# Side-chain swaps in an antibody against a Rieske domain protein

The target is a Rieske domain-containing protein from Caldimicrobium: MKRRDFLKFLGFFSIGFFGFLGLQNLAYLSRPAPKKIFLSKSDLEKIKTLYLGEDFILVKKEIGYLSFSRRCPHLGCKLNFDPERELIVCPCHQSKFTLQGKFLEGPAKKDLRKIPSKLKDEGLEVELT

The starting design is an antibody Fv with a heavy chain (HC) and a light chain (LC): VH: QVQLQESGPGLVAPSQSLSITCTVSGFLLSDAKVNWVRQPPGKGLEWLGMIKQDGTTHYNSALKSRLSISKDNSKSQVFLKMNSLHTDDTARYYCARSYDGTMAYWGQGTTLTVSS VL: DIVLTQSPASLSASVGETVTITCRASGNIKNRLAWYQQKQGKSPQLLVYYARVLWDGVPSRFSGSGSGTQYSLKINSLQPDDFGSYYCQHNDNYPLTFGGGTKLEIK

All structures and outcomes here are computed predictions about the interface, not measurements. Numbering is sequential along each chain. Antibody residues always carry HC or LC; unlabelled residues belong to the target.

The antibody sits mostly on target loops. HC Lys33, HC Lys52 and HC Asp100 form salt bridges with Glu86, Glu84 and Arg85, respectively. LC CDR2 and neighbouring LC Tyr49 cover much of the stretch from Thr98 to Leu104. Each variant is made from, and compared with, the best design so far.

## HC D31E, Q53E and S98G

Problem: HC Asp31 (CDR1) rests against Lys48. HC Gln53 (CDR2) grazes Pro83 and Glu86, and HC Ser98 (CDR3) grazes Glu86. How do these swaps affect binding?

Solution: Negatively, the prediction says. The variant has no reliable placement, so its contacts cannot explain why.

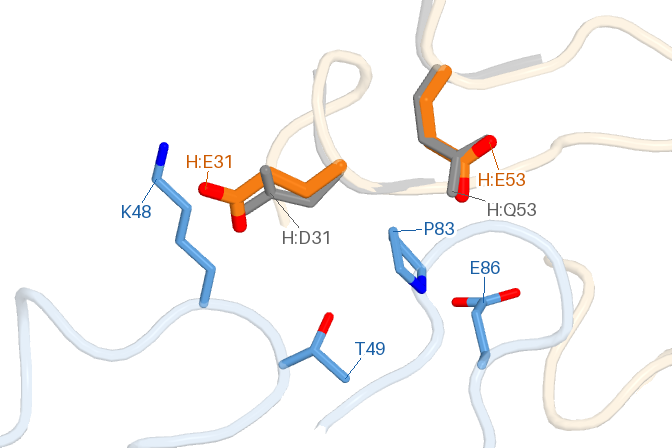
HC D31E and Q53E are overlaid on the earlier pose near Lys48, Pro83 and Glu86, with old side chains gray, new ones orange and target residues blue. These views use one predicted model apiece and draw its polar contacts as dashes; the text counts only contacts that most of the models share.

## HC S98R and G101Y, LC V53I

Problem: In CDR3, HC Ser98 grazes Glu86 and HC Gly101 has no stable contact. LC Val53 (CDR2) leans on Lys102. Good idea or bad idea?

Solution: Good idea; predicted affinity rises, and all three swaps are kept. HC Tyr101 takes over Leu87 and Thr98 from LC Tyr50, while HC Arg97 replaces HC Lys33 as Glu86's partner. HC Arg98 and LC Ile53 touch what their predecessors did. The added aromatic surface may help, but no swap is isolated.

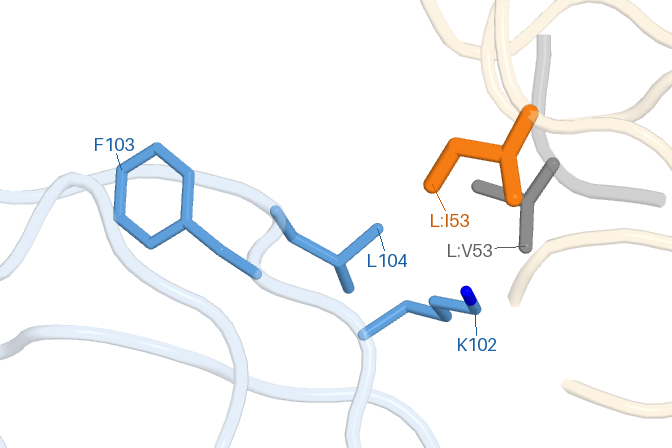
LC V53I is shown beside Lys102, Phe103 and Leu104.

## HC Q53D

Problem: HC Gln53 now hydrogen-bonds to the Pro83 backbone. Does aspartate tend to improve or spoil binding?

Solution: It improves predicted binding greatly and is kept. HC Asp53 has no lasting contact, but the pose shifts. HC Asp31 pairs with Lys48, and HC Arg98 and HC Tyr99 bond to the backbones of Glu84 and Lys60. HC Leu28, HC Lys33 and HC Arg97 each lose a contact. The benefit probably comes from this reseating.

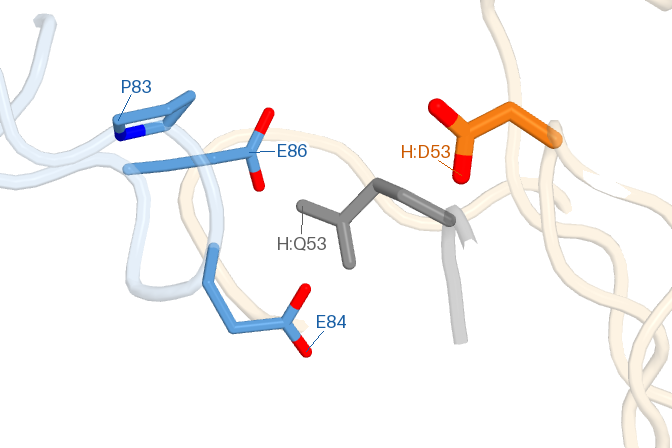
HC Q53D is shown near Pro83, Glu84 and Glu86.

## HC K52N, LC R52H

Problem: In the two CDR2 loops, HC Lys52 pairs with Glu84, and LC Arg52 hydrogen-bonds to the backbones of Phe103 and Leu104. Is binding gained or reduced?

Solution: Sharply reduced, by prediction. Neither new residue holds a contact, probably because both are too short, and HC Arg98 loses its bond to Glu84.

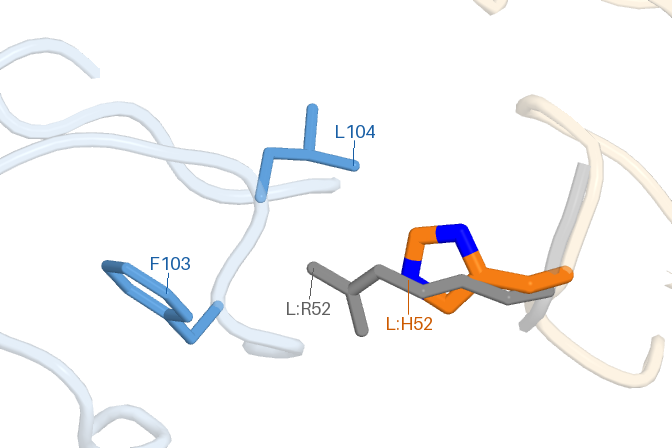
LC R52H is shown with Phe103 and Leu104.

## HC Y99H

Problem: HC Tyr99 (CDR3) lies against Leu99 and hydrogen-bonds to the Lys60 backbone. Could histidine weaken the interaction?

Solution: Yes, a large weakening is predicted, and no dependable pose emerges. The smaller, more polar ring probably cannot both cover the leucine and reach that backbone.

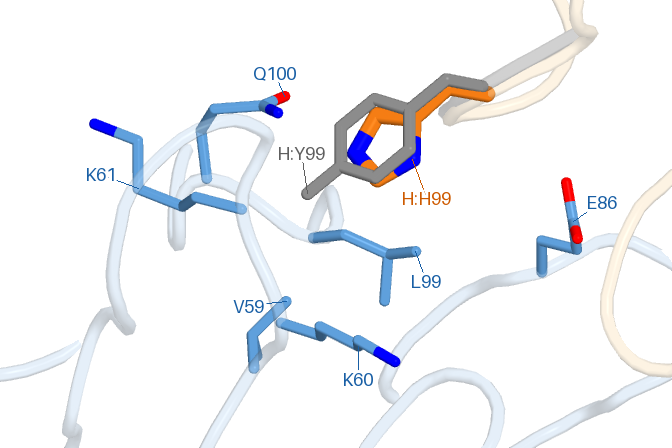
HC Y99H is shown among Val59, Lys60, Glu86 and Leu99.

## HC K52N, LC L96W

Problem: HC Lys52 pairs with Glu84, while LC Leu96 (CDR3) has no regular target contact. What is the effect on binding?

Solution: Positive in the model, and both swaps are kept. Neither new residue holds the target, so the effect seems indirect. LC Asp92 pairs with Arg85, which HC Tyr101 stops hydrogen-bonding to, and LC Arg32 pairs with Glu105 despite nearing Lys96. Since HC K52N is tolerated here, LC R52H becomes the likelier cause of the earlier drop.

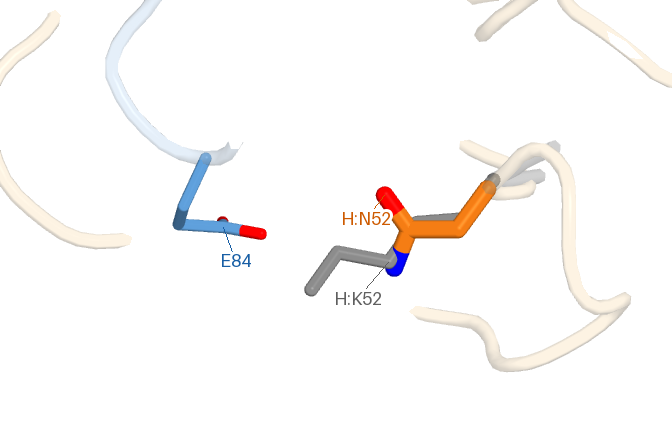
HC K52N is shown near Glu84.

## LC Y50S and D56N

Problem: In CDR2, LC Tyr50 covers Thr98 and Leu104, and LC Asp56 pairs with Lys61. Good idea or bad idea?

Solution: Bad idea; predicted binding drops steeply, leaving the pose uncertain. Losing the ring, the charge or both could be responsible.

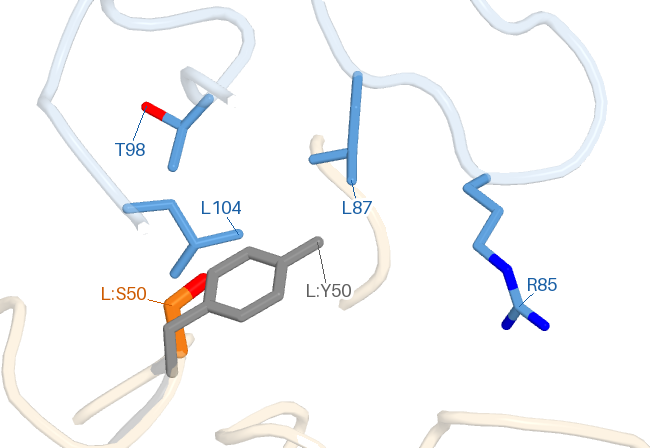
LC Y50S is shown with Leu87, Thr98 and Leu104.

## HC D100G

Problem: HC Asp100 (CDR3) nestles against Thr98 and Leu99, hydrogen-bonds to the Leu99 backbone, and bonds to Glu86 through its own backbone. Does glycine tend to improve or spoil binding?

Solution: It is predicted to spoil it badly. Only the Glu86 bond survives, and neighbouring HC Tyr101 loses its own bond to Glu86. The aspartate side chain probably anchors the loop.

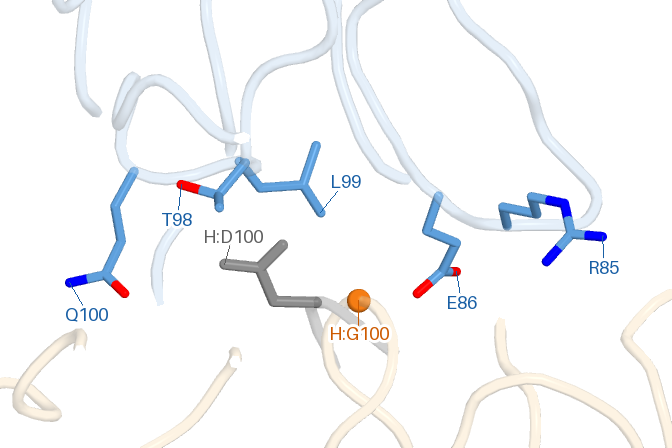
HC D100G is shown with Glu86, Thr98 and Leu99.

## HC D31E, LC R32K

Problem: In the CDR1 loops, HC Asp31 pairs with Lys48, and LC Arg32 pairs with Glu105 while lying near positive Arg85 and Lys96. Is binding gained or reduced?

Solution: Reduced, in the prediction. Both salt bridges disappear, although HC Glu31 still touches Lys48 and LC Lys32 remains near Arg85. The charges are unchanged, so length and shape probably matter.

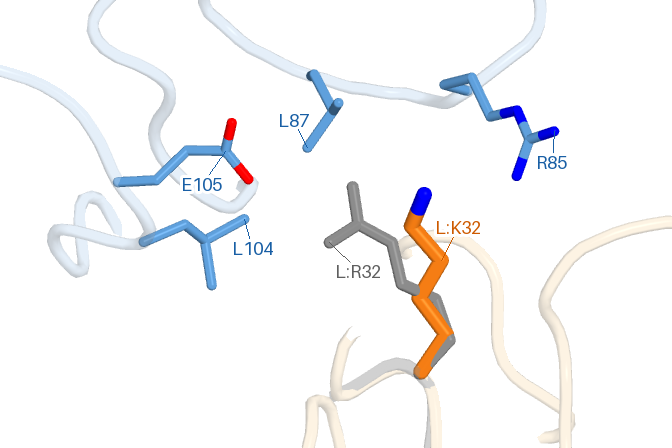
LC R32K is shown near Arg85 and Glu105.

## HC N52K and Y101G, LC D92Y

Problem: HC Asn52 has no firm contact. HC Tyr101 leans on Arg85 and bonds to Glu86 through its backbone, and LC Asp92 (CDR3) pairs with Arg85. Could these swaps weaken the interaction?

Solution: Yes, the model expects so. HC Lys52 regains Glu84 and HC Gly101 keeps the backbone bond. However, Arg85 loses the ring, the salt bridge and a hydrogen bond from LC Asn93, which probably outweighs the gain.

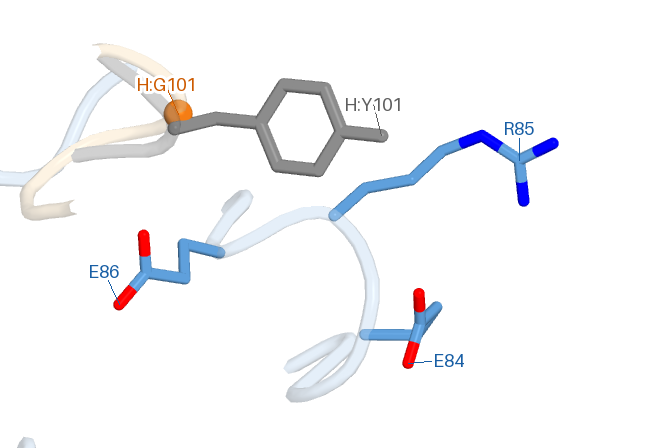
HC Y101G is shown with Glu84, Arg85 and Glu86.

## HC Y105R

Problem: HC Tyr105 (CDR3) rests on Glu62. What does arginine do to binding?

Solution: Neutral, as computed, so the tyrosine stays. HC Arg105 forms a salt bridge with Glu62, while HC Asp31 loses its bridge to Lys48. The changes may roughly cancel.

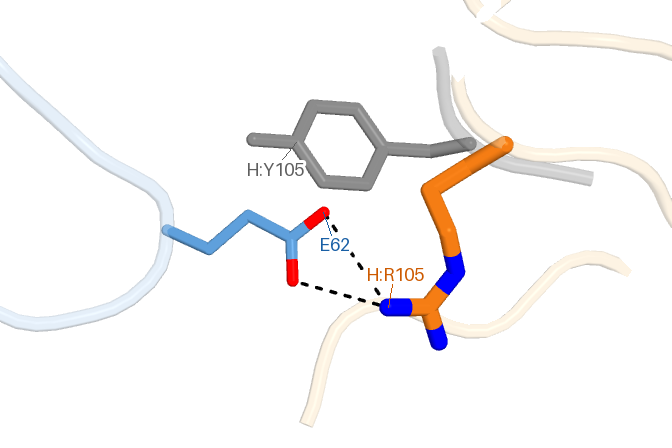
HC Y105R is shown beside Glu62.

## LC R32S, Y50V and N93Q

Problem: LC Arg32 pairs with Glu105, LC Tyr50 covers Thr98 and Leu104, and LC Asn93 (CDR3) hydrogen-bonds to Arg85. Good idea or bad idea?

Solution: Bad idea; modelled binding falls a long way. LC Ser32 only brushes Arg85, LC Val50 keeps just Leu104, and LC Gln93 loses its hold. Relieving like-charge crowding apparently cannot offset these losses.

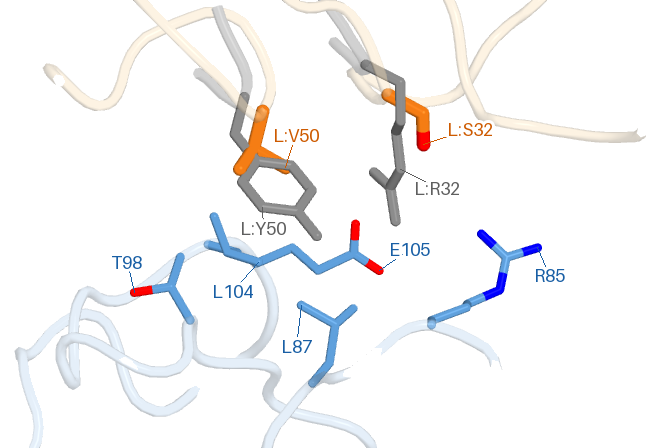
LC Y50V and R32S are shown with Arg85, Thr98, Leu104 and Glu105.

## HC D100S

Problem: HC Asp100 engages Glu86, Thr98 and Leu99. Does serine, also small and polar, tend to improve or spoil binding?

Solution: It severely spoils predicted binding. HC Ser100 adds a bond to the Glu86 backbone but releases Thr98 and Leu99. HC Arg98 and HC Tyr99 lose their polar links, despite new packing by HC Lys33 and HC Tyr101. Like glycine, serine probably lacks the reach and carboxylate needed to seat the loop.

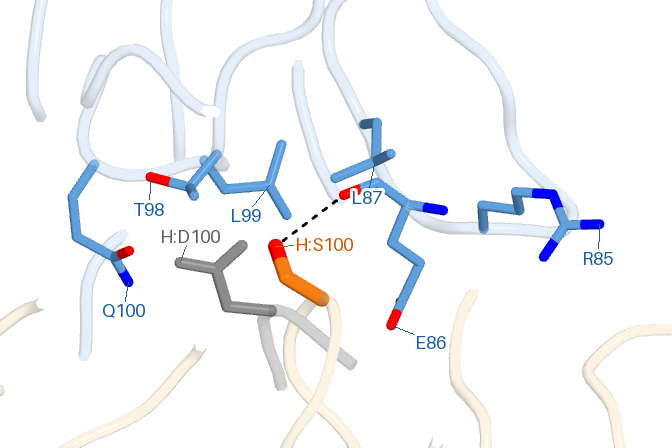
HC D100S is shown with Glu86, Thr98 and Leu99.

## HC D31L, LC Y50H and D92E

Problem: HC Asp31 pairs with Lys48, LC Tyr50 covers Thr98 and Leu104, and LC Asp92 pairs with Arg85. Is binding gained or reduced?

Solution: Greatly reduced, the model predicts. HC Leu31 merely touches Lys48, LC His50 misses Thr98, and LC Glu92 holds Arg85 only by a backbone bond. LC Arg32 also loses Glu105. Three lost salt bridges and less ring coverage plausibly add up.

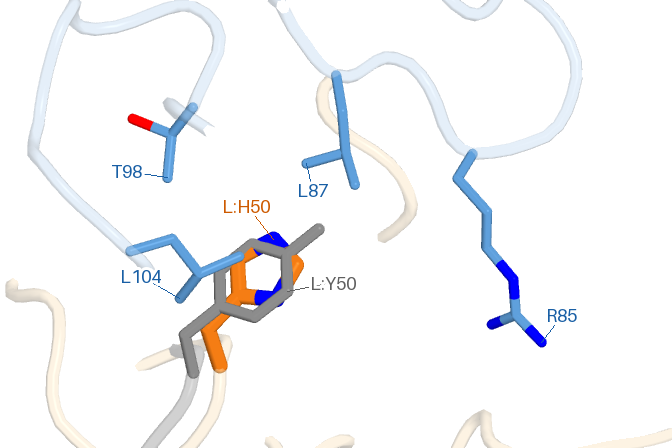
LC Y50H is shown near Leu87, Thr98 and Leu104.

## HC D31S and Y99D, LC L54P

Problem: HC Asp31 pairs with Lys48, HC Tyr99 links Lys60 and Leu99, and LC Leu54 (CDR2) skims Gln100. Could these swaps weaken the interaction?

Solution: Yes, heavily, according to the prediction, which finds no trustworthy pose. Losing HC Tyr99 is a likely contributor, given the histidine result, though proline might also distort LC CDR2.

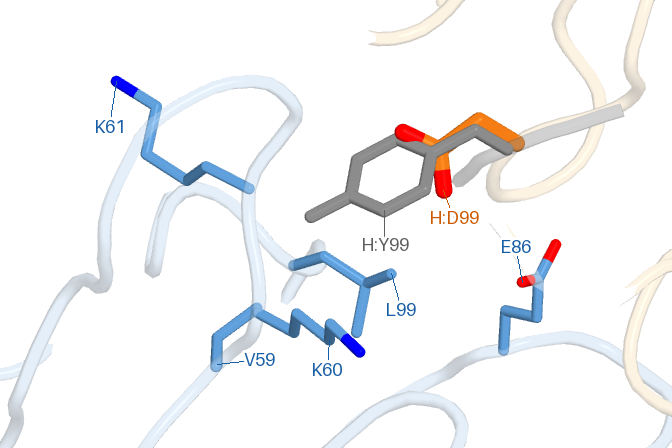
HC Y99D is overlaid on the earlier pose near Lys60, Glu86 and Leu99.

## HC R98A and Y105F

Problem: HC Arg98 pairs with Glu86 and hydrogen-bonds to the Glu84 backbone, while HC Tyr105 rests on Glu62. What is the effect on binding?

Solution: Strongly negative in the model, with no settled placement. HC R98A is the likelier cause, since alanine can make neither bond and HC position 105 tolerates even arginine.

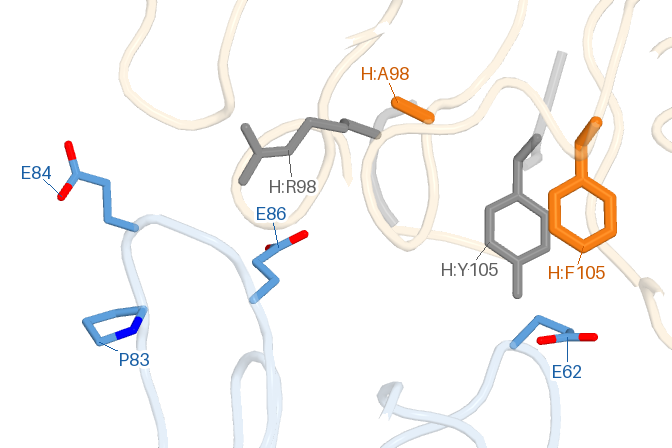
HC R98A and Y105F are shown with Glu62, Glu84 and Glu86.

## What this target wants

The best design overall carries HC K52N, Q53D, S98R and G101Y with LC V53I and L96W. Its modelled interface is confident, and its predicted binding far exceeds the start's.

Final design: VH: QVQLQESGPGLVAPSQSLSITCTVSGFLLSDAKVNWVRQPPGKGLEWLGMINDDGTTHYNSALKSRLSISKDNSKSQVFLKMNSLHTDDTARYYCARRYDYTMAYWGQGTTLTVSS VL: DIVLTQSPASLSASVGETVTITCRASGNIKNRLAWYQQKQGKSPQLLVYYARILWDGVPSRFSGSGSGTQYSLKINSLQPDDFGSYYCQHNDNYPWTFGGGTKLEIK

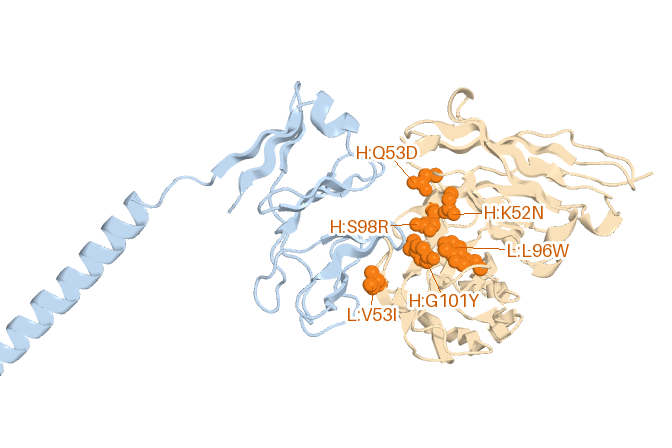
The final complex shows the target in pale blue, the antibody in pale orange and side chains changed from the start as orange spheres.

The predictions favor an interface centred on HC CDR3. Single swaps give the clearest evidence: HC Tyr99 supplies a long aromatic donor spanning Leu99 and the Lys60 backbone, and HC Asp100 fits against Thr98 and Leu99. HC Asp53 appears to help indirectly, through the pose.

Combined swaps suggest keeping HC Arg98 for Glu84 and Glu86, a large ring at LC Tyr50 for Thr98 and Leu104, and a long donor at LC Arg52 for the Phe103 and Leu104 backbones. Arg85 suits the aromatic, acidic and polar trio of HC Tyr101, LC Asp92 and LC Asn93. HC Asp31, LC Arg32 and LC Asp56 supply opposite charges for Lys48, Glu105 and Lys61, while HC position 105 accepts tyrosine or arginine.

The predictions argue against shrinking the central side chains, assuming that same-charge residues are interchangeable, or chasing one new salt bridge at the expense of the surrounding contacts.